Researcher: The target is a bacterial transferrin-binding protein B C-lobe/N-lobe beta barrel domain-containing protein.

Target sequence: MKQFITIMLAILLCCGCSGGSEFVAETGPFNGGFTNENGESIGAFSFTVINNVLQGTGVINHNGDNITVTISAALSGKVINGQVNNSTFGAGPLWGTFDNVSYAEGGFTFTGNAGVATTTGTWSAAIP

Starting nanobody, numbered sequentially along the chain: QVKLQESGGGLVQPGGSLRLSCASSVPISSFNRMGWYRQAPGKQRELVAGINKFGYTFYADSVKGRFTISRDDAKNTVFLQMNSLTTEDTAVYYCNARFRTGGIAIDYWGQGTQVTVSS

Predicted structure:
Amino acid sequence: MKQFITIMLAILLCCGCSGGSEFVAETGPFNGGFTNENGESIGAFSFTVINNVLQGTGVINHNGDNITVTISAALSGKVINGQVNNSTFGAGPLWGTFDNVSYAEGGFTFTGNAGVATTTGTWSAAIP
Amino acid sequence: QVKLQESGGGLVQPGGSLRLSCASSVPISSFNRMGWYRQAPGKQRELVAGINKFGYTFYADSVKGRFTISRDDAKNTVFLQMNSLTTEDTAVYYCNARFRTGGIAIDYWGQGTQVTVSS
């Protein structure tokens, strides 16, 4: 999040814009996929959104292994900040935005617990 | 040198239908998503519909149930079927394709096609 965007959000709250429209994502389930930097599909996932918390599960192919991951994120308006995680195999940040209430996309990384390999890619999800 | 070319716009009566096409100079499977945006005079460009590389679709609330986005990878083309058109749908419609690499989104745009809904 750029600091200018953060300042604009604070100004909006300070100006008493309480009657303005708020972004509320659909609850879901959202279905989506992970793509590596070569444009290849490397996994699929699903998540729900409840009270500005995104939670889900999926699979990422990392270094040839299909790894089950949890997905968790906090929402600030349309902005998504979170992680993909498997306590045994690795973790990394997941970030993105909602384009509207039923579609989101962004980027992620997944770094193995040994610190040797990192998968970098993108993700997108929509309500079917 | 990605090029997107829209076609299918025109003048139509309220309640009528139009089908927009967007042809890509490169395989559309290379994009993370494609979609349609529209801009009416004096308004900001707004999302109409999108389809990602996994085939999932999404729509603006104002067009749900009336518009259908689809893709044909063999023809490198994305389509927007617009039914039950109203005067509020009058705008220039732009094809968009998004490519993501290294955490960066790059958007490609067509030149637009005019849709006018008028009696």

Modeller: All structures and outcomes here are computed predictions, with no experiment behind them.

Researcher: What does N52W do in the binder's CDR2?

Modeller: It is predicted to be strongly deleterious. N52 lies against target Y103 and hydrogen bonds to target S124, whereas the tryptophan design has no reliable placement. The large ring probably lacks room. The starting sequence remains the template, the best design so far, on which each mutation is made.

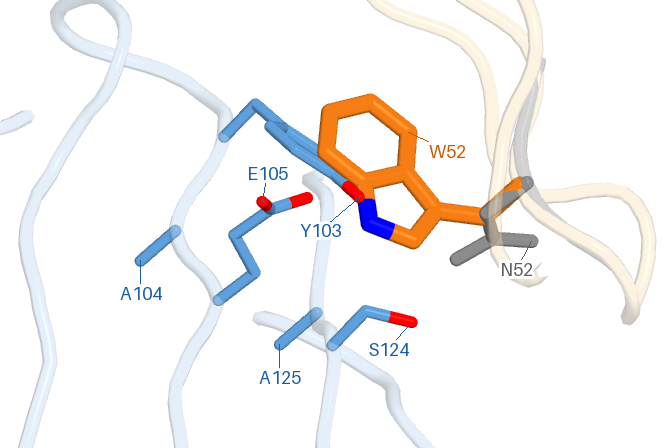
N52W overlaid on the template's pose near target Y103 and S124, with the old side chain gray, the new one orange and target residues blue. In every panel, a dashed line is a polar contact in that particular model; the text counts only contacts that most of the models share.

Researcher: And Y56A, in the same loop?

Modeller: That is predicted to be neutral, so the template stays. Y56 rests on target N31, G32 and A126, while alanine only grazes A126. The ring's packing appears dispensable.

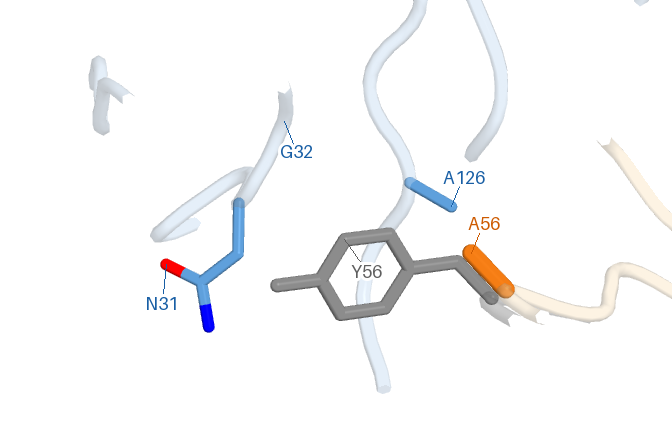
Y56A beside target N31, G32 and A126.

Researcher: How does Y59V fare, further along CDR2?

Modeller: By the score, it is inferior to the template. Y59 hydrogen bonds to target N100 through its own backbone, which valine could also do in principle. With the new design's pose uncertain, the contacts don't explain the loss.

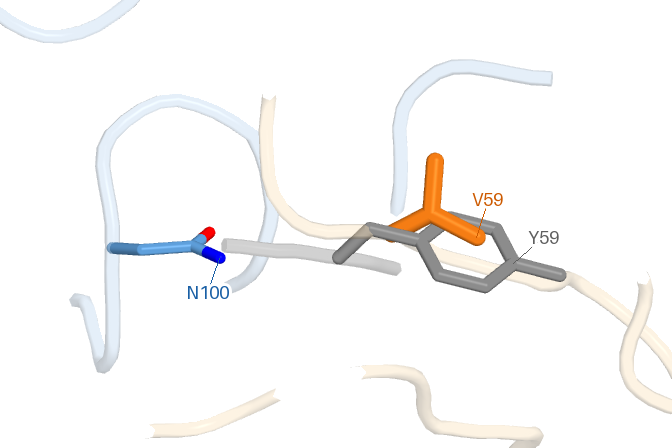
Y59V with target N100.

Researcher: What about R33H in CDR1?

Modeller: It is predicted to be damaging. R33 forms salt bridges with target D99 and E105, and no dependable pose emerges with histidine. Shorter and mostly uncharged, histidine is probably a poorer partner for these acidic strand residues.

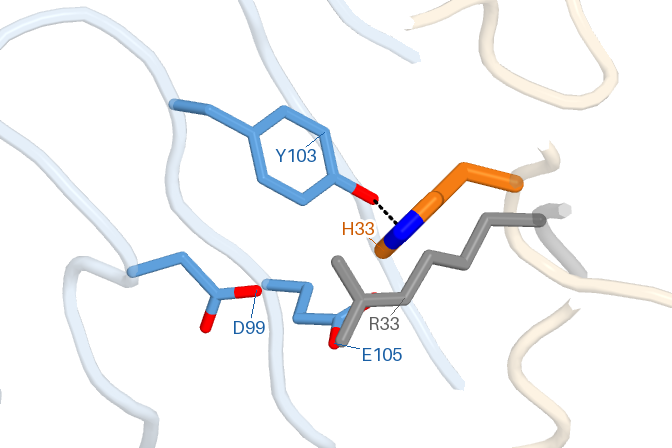
R33H with target D99, Y103 and E105.

Researcher: Back in CDR2, what happens with Y56R?

Modeller: This design is far inferior by the score. Its placement is too uncertain to say what replaces tyrosine's contacts with target N31, G32 and A126. Since alanine is tolerated, the likely trouble is arginine's charge or length, more than the missing ring.

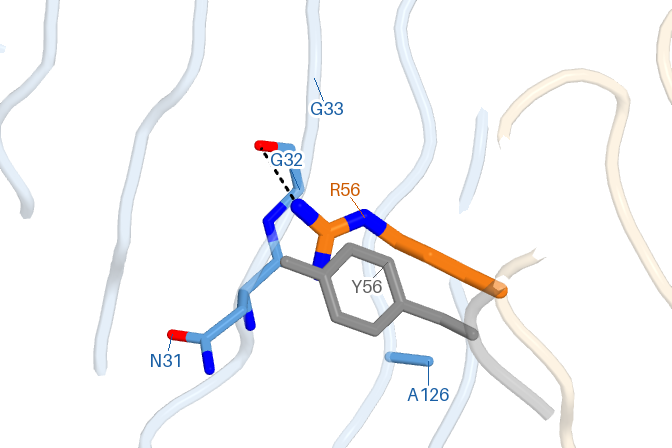
Y56R near target N31, G32, G33 and A126.

Researcher: What is the prediction for R100Q in CDR3?

Modeller: It is predicted to be severely damaging. Binder R100 lies along target E105, G106 and T122 and forms a salt bridge with E105. The glutamine design finds no convincing pose. Glutamine has less packing surface and no charge, and this mutation alone cannot separate those effects.

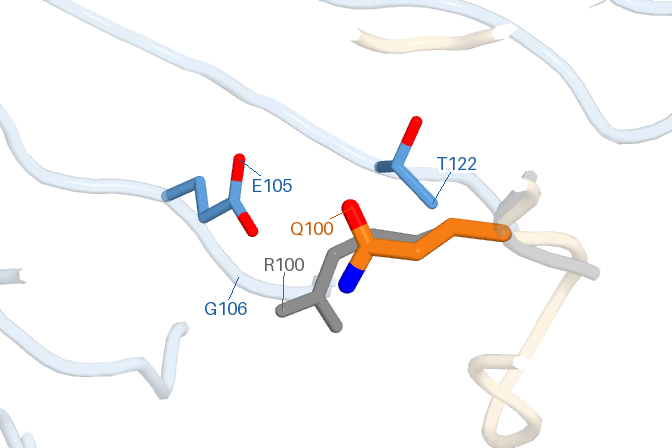
R100Q beside target E105, G106 and T122.

Researcher: And F58I in CDR2?

Modeller: It is predicted to be highly deleterious. F58 sits against target Y103, and with isoleucine the complex becomes uncertain. A branched aliphatic side chain may be a poor substitute for a flat ring against that tyrosine.

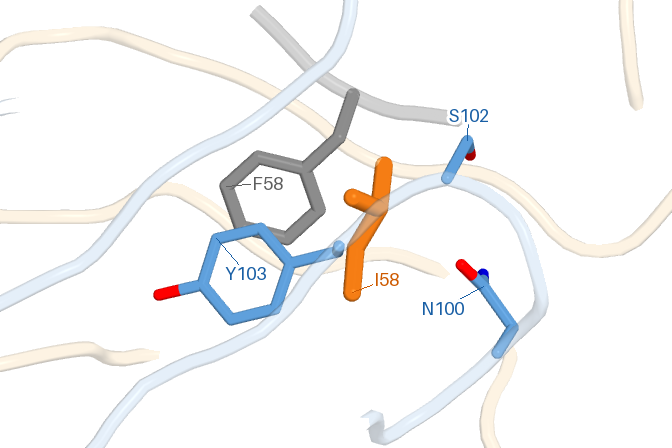
F58I with target N100, S102 and Y103.

Researcher: How does F54Y, also in CDR2, compare?

Modeller: It is inferior by the score. F54 covers target G33, where the absence of a side chain lets a ring approach the strand closely. The added hydroxyl may crowd that spot or be costly to bury, though there is no trustworthy pose to check.

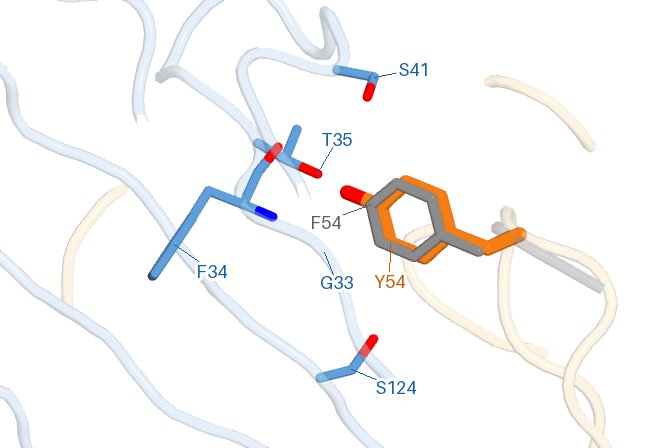
F54Y superimposed on the template's pose near target G33, F34, T35 and S41.

Researcher: What does F58V do in that loop?

Modeller: Valine is predicted to be very damaging. It removes the ring that meets target Y103, and the binder has no well-defined position. Together with isoleucine, this suggests that hydrophobicity alone is insufficient here.

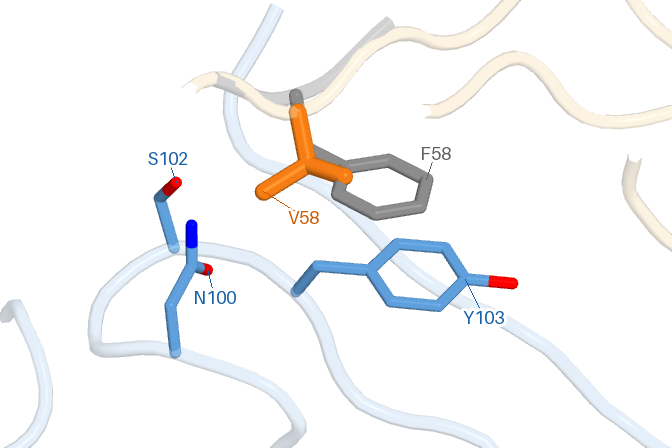
F58V laid onto the template's pose beside target N100, S102 and Y103.

Researcher: And F58H at the same position?

Modeller: By the score, it too is far inferior, and its contacts cannot be assigned reliably. Histidine is aromatic, but smaller and more polar than phenylalanine. Target Y103 seems to prefer a larger, more hydrophobic ring.

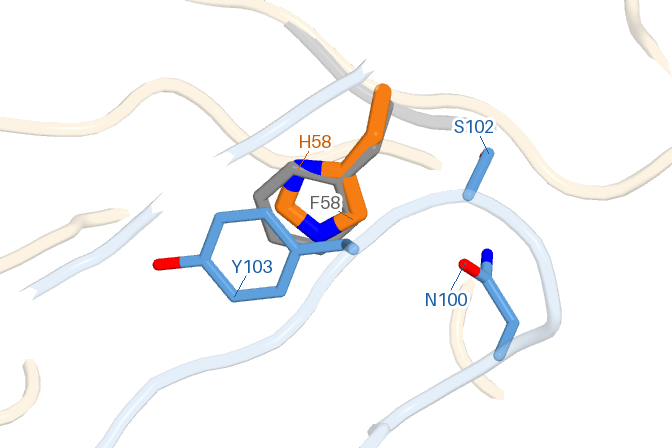
F58H near target N100, S102 and Y103.

Researcher: What comes of R100W in CDR3?

Modeller: It is predicted to be tolerated, about level with the template, which keeps R100. Tryptophan retains the packing against target E105, G106 and T122, with a hydrogen bond to E105 replacing the salt bridge. Given glutamine's result, this suggests that a large side chain able to donate a hydrogen bond can manage without charge.

The pose also shifts, which complicates that reading. Binder F58 gains contact with target D99 and N100, and the backbone of binder G103 hydrogen bonds to target W95. Meanwhile, binder F54 leaves target G33, and binder Y56 leaves target N31 and G32.

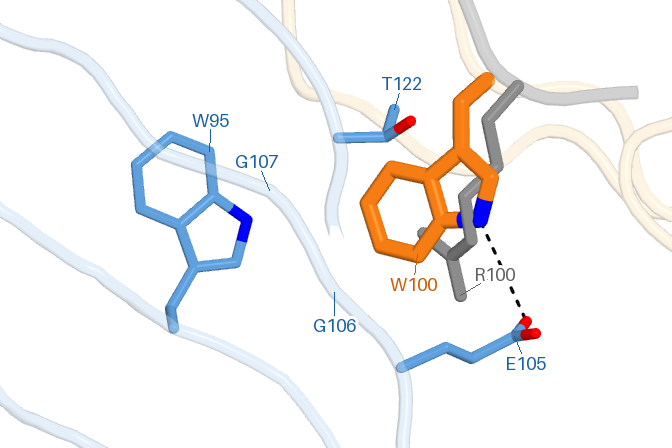
R100W with target W95, E105, G106 and T122.

Researcher: What about K53Y in CDR2?

Modeller: That mutation is predicted to be deleterious. K53 hydrogen bonds to the backbone of G39 in a target loop. The tyrosine design cannot be placed with confidence; perhaps a rigid ring cannot reach that backbone as flexible lysine does.

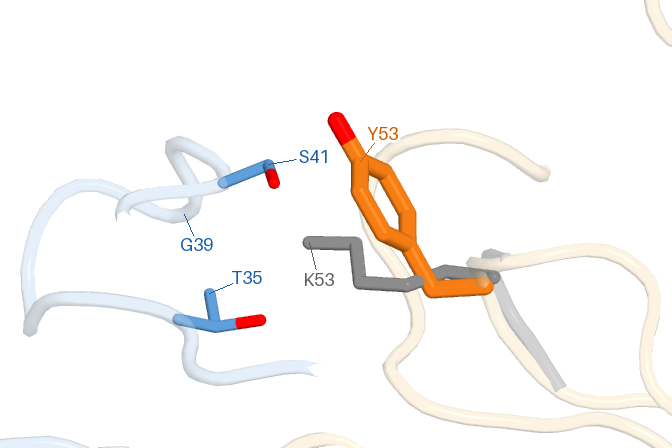
K53Y overlaid on the template's pose near target T35, G39 and S41.

Researcher: How does N32S fare in CDR1?

Modeller: The design is inferior by the score. Binder N32 hydrogen bonds to target T122, and serine leaves the binding geometry unresolved. It is also polar, but may be too short to keep that bond.

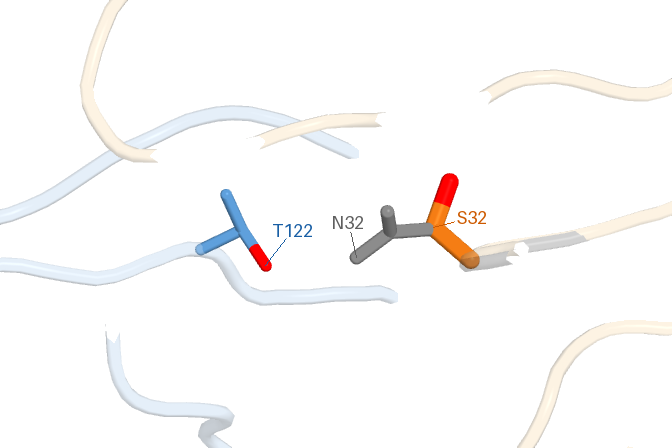
N32S superimposed on the template's pose beside target T122.

Researcher: And N52T in CDR2?

Modeller: It is predicted to be strongly beneficial, and this design becomes the template. Threonine still sits against target Y103 but lacks asparagine's hydrogen bond to target S124. Elsewhere, binder F58 gains packing with target A126, as does binder R98 with target E105, and the backbone of binder G102 hydrogen bonds to target W95. Binder L47 and Y59 lose their contacts with target N100, and binder Y56 loses target A126.

A compact, branched residue may let the surrounding loops settle better, in a space apparently too tight for tryptophan.

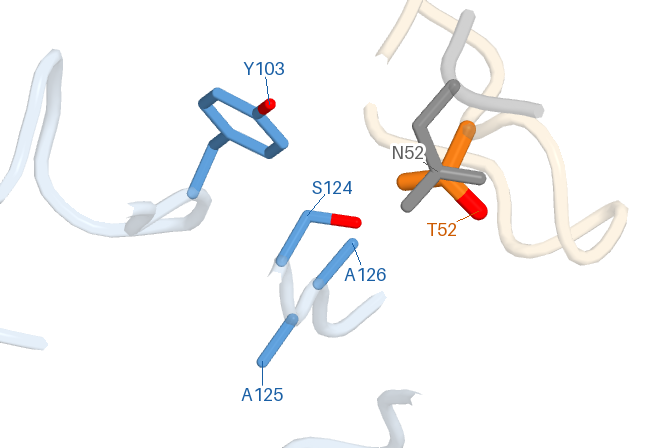
N52T with target Y103, S124 and A126.

Researcher: With T52 in place, what does F58Y do in the same loop?

Modeller: It is predicted to be advantageous, and joins N52T in the template. Tyrosine preserves phenylalanine's contacts with target Y103 and A126 and adds target S102. Unlike isoleucine, valine and histidine on the earlier template, it keeps the six-membered ring, and its hydroxyl plausibly extends its reach toward the polar serine.

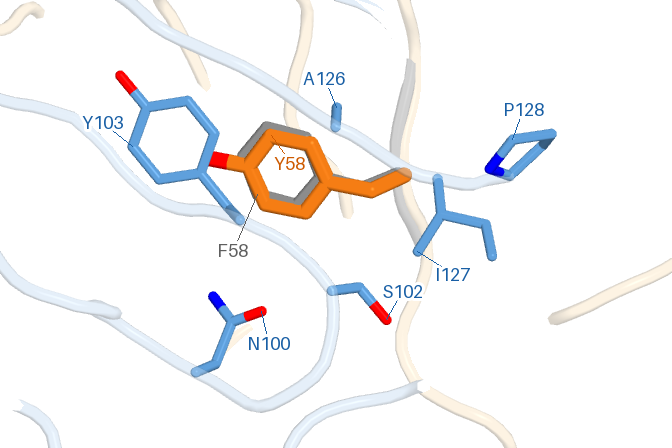
F58Y beside target S102, Y103 and A126.

Researcher: What happens with N32P in CDR1?

Modeller: It is far inferior by the score, so the template keeps N32. The hydrogen bond to target T122 disappears, and proline only brushes target Y103 and S124. Binder R100 also loses target G106, and binder G102 loses its backbone bond to target W95. Proline cannot donate a hydrogen bond and restricts the backbone, which may disturb neighbouring CDR3 as well.

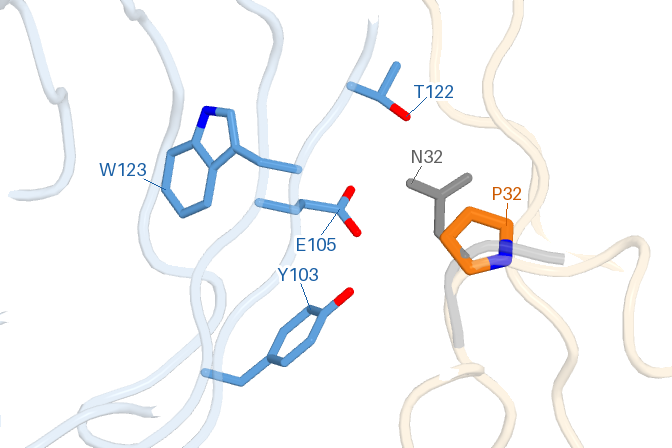
N32P near target Y103, E105 and T122.

Researcher: Which design is best overall?

Modeller: N52T+F58Y, which is far superior to the start by the score. Its interface is predicted with moderate confidence.

Final sequence: QVKLQESGGGLVQPGGSLRLSCASSVPISSFNRMGWYRQAPGKQRELVAGITKFGYTYYADSVKGRFTISRDDAKNTVFLQMNSLTTEDTAVYYCNARFRTGGIAIDYWGQGTQVTVSS

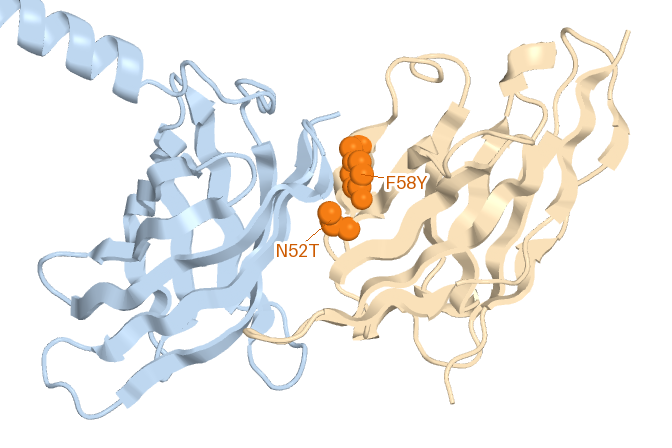
The final complex, with the target pale blue, the binder pale orange and the N52T+F58Y side chains as orange spheres.

Researcher: What does this target want from a binder?

Modeller: Around target Y103, the predictions favor a compact threonine at binder position 52 and a six-membered aromatic ring, preferably tyrosine, at 58. They favor positive charge opposite the acidic patch, where binder R33 pairs with target D99, and binder R98 with target D99 and E105, although R98 is untested by mutation. Binder position 100 appears to need a large hydrogen bond donor, arginine or tryptophan, over target E105 and G106.

They also favor keeping binder N32 for its bond to target T122, binder K53 for the backbone of target G39, and binder F54 against target G33, F34 and S41. Binder Y56 can shrink to alanine, at least in the starting design.

The binder substitutions they disfavor are tryptophan at 52, aliphatic residues or histidine at 58, histidine at 33, glutamine at 100, serine or proline at 32, tyrosine at 53 or 54, arginine at 56 and valine at 59.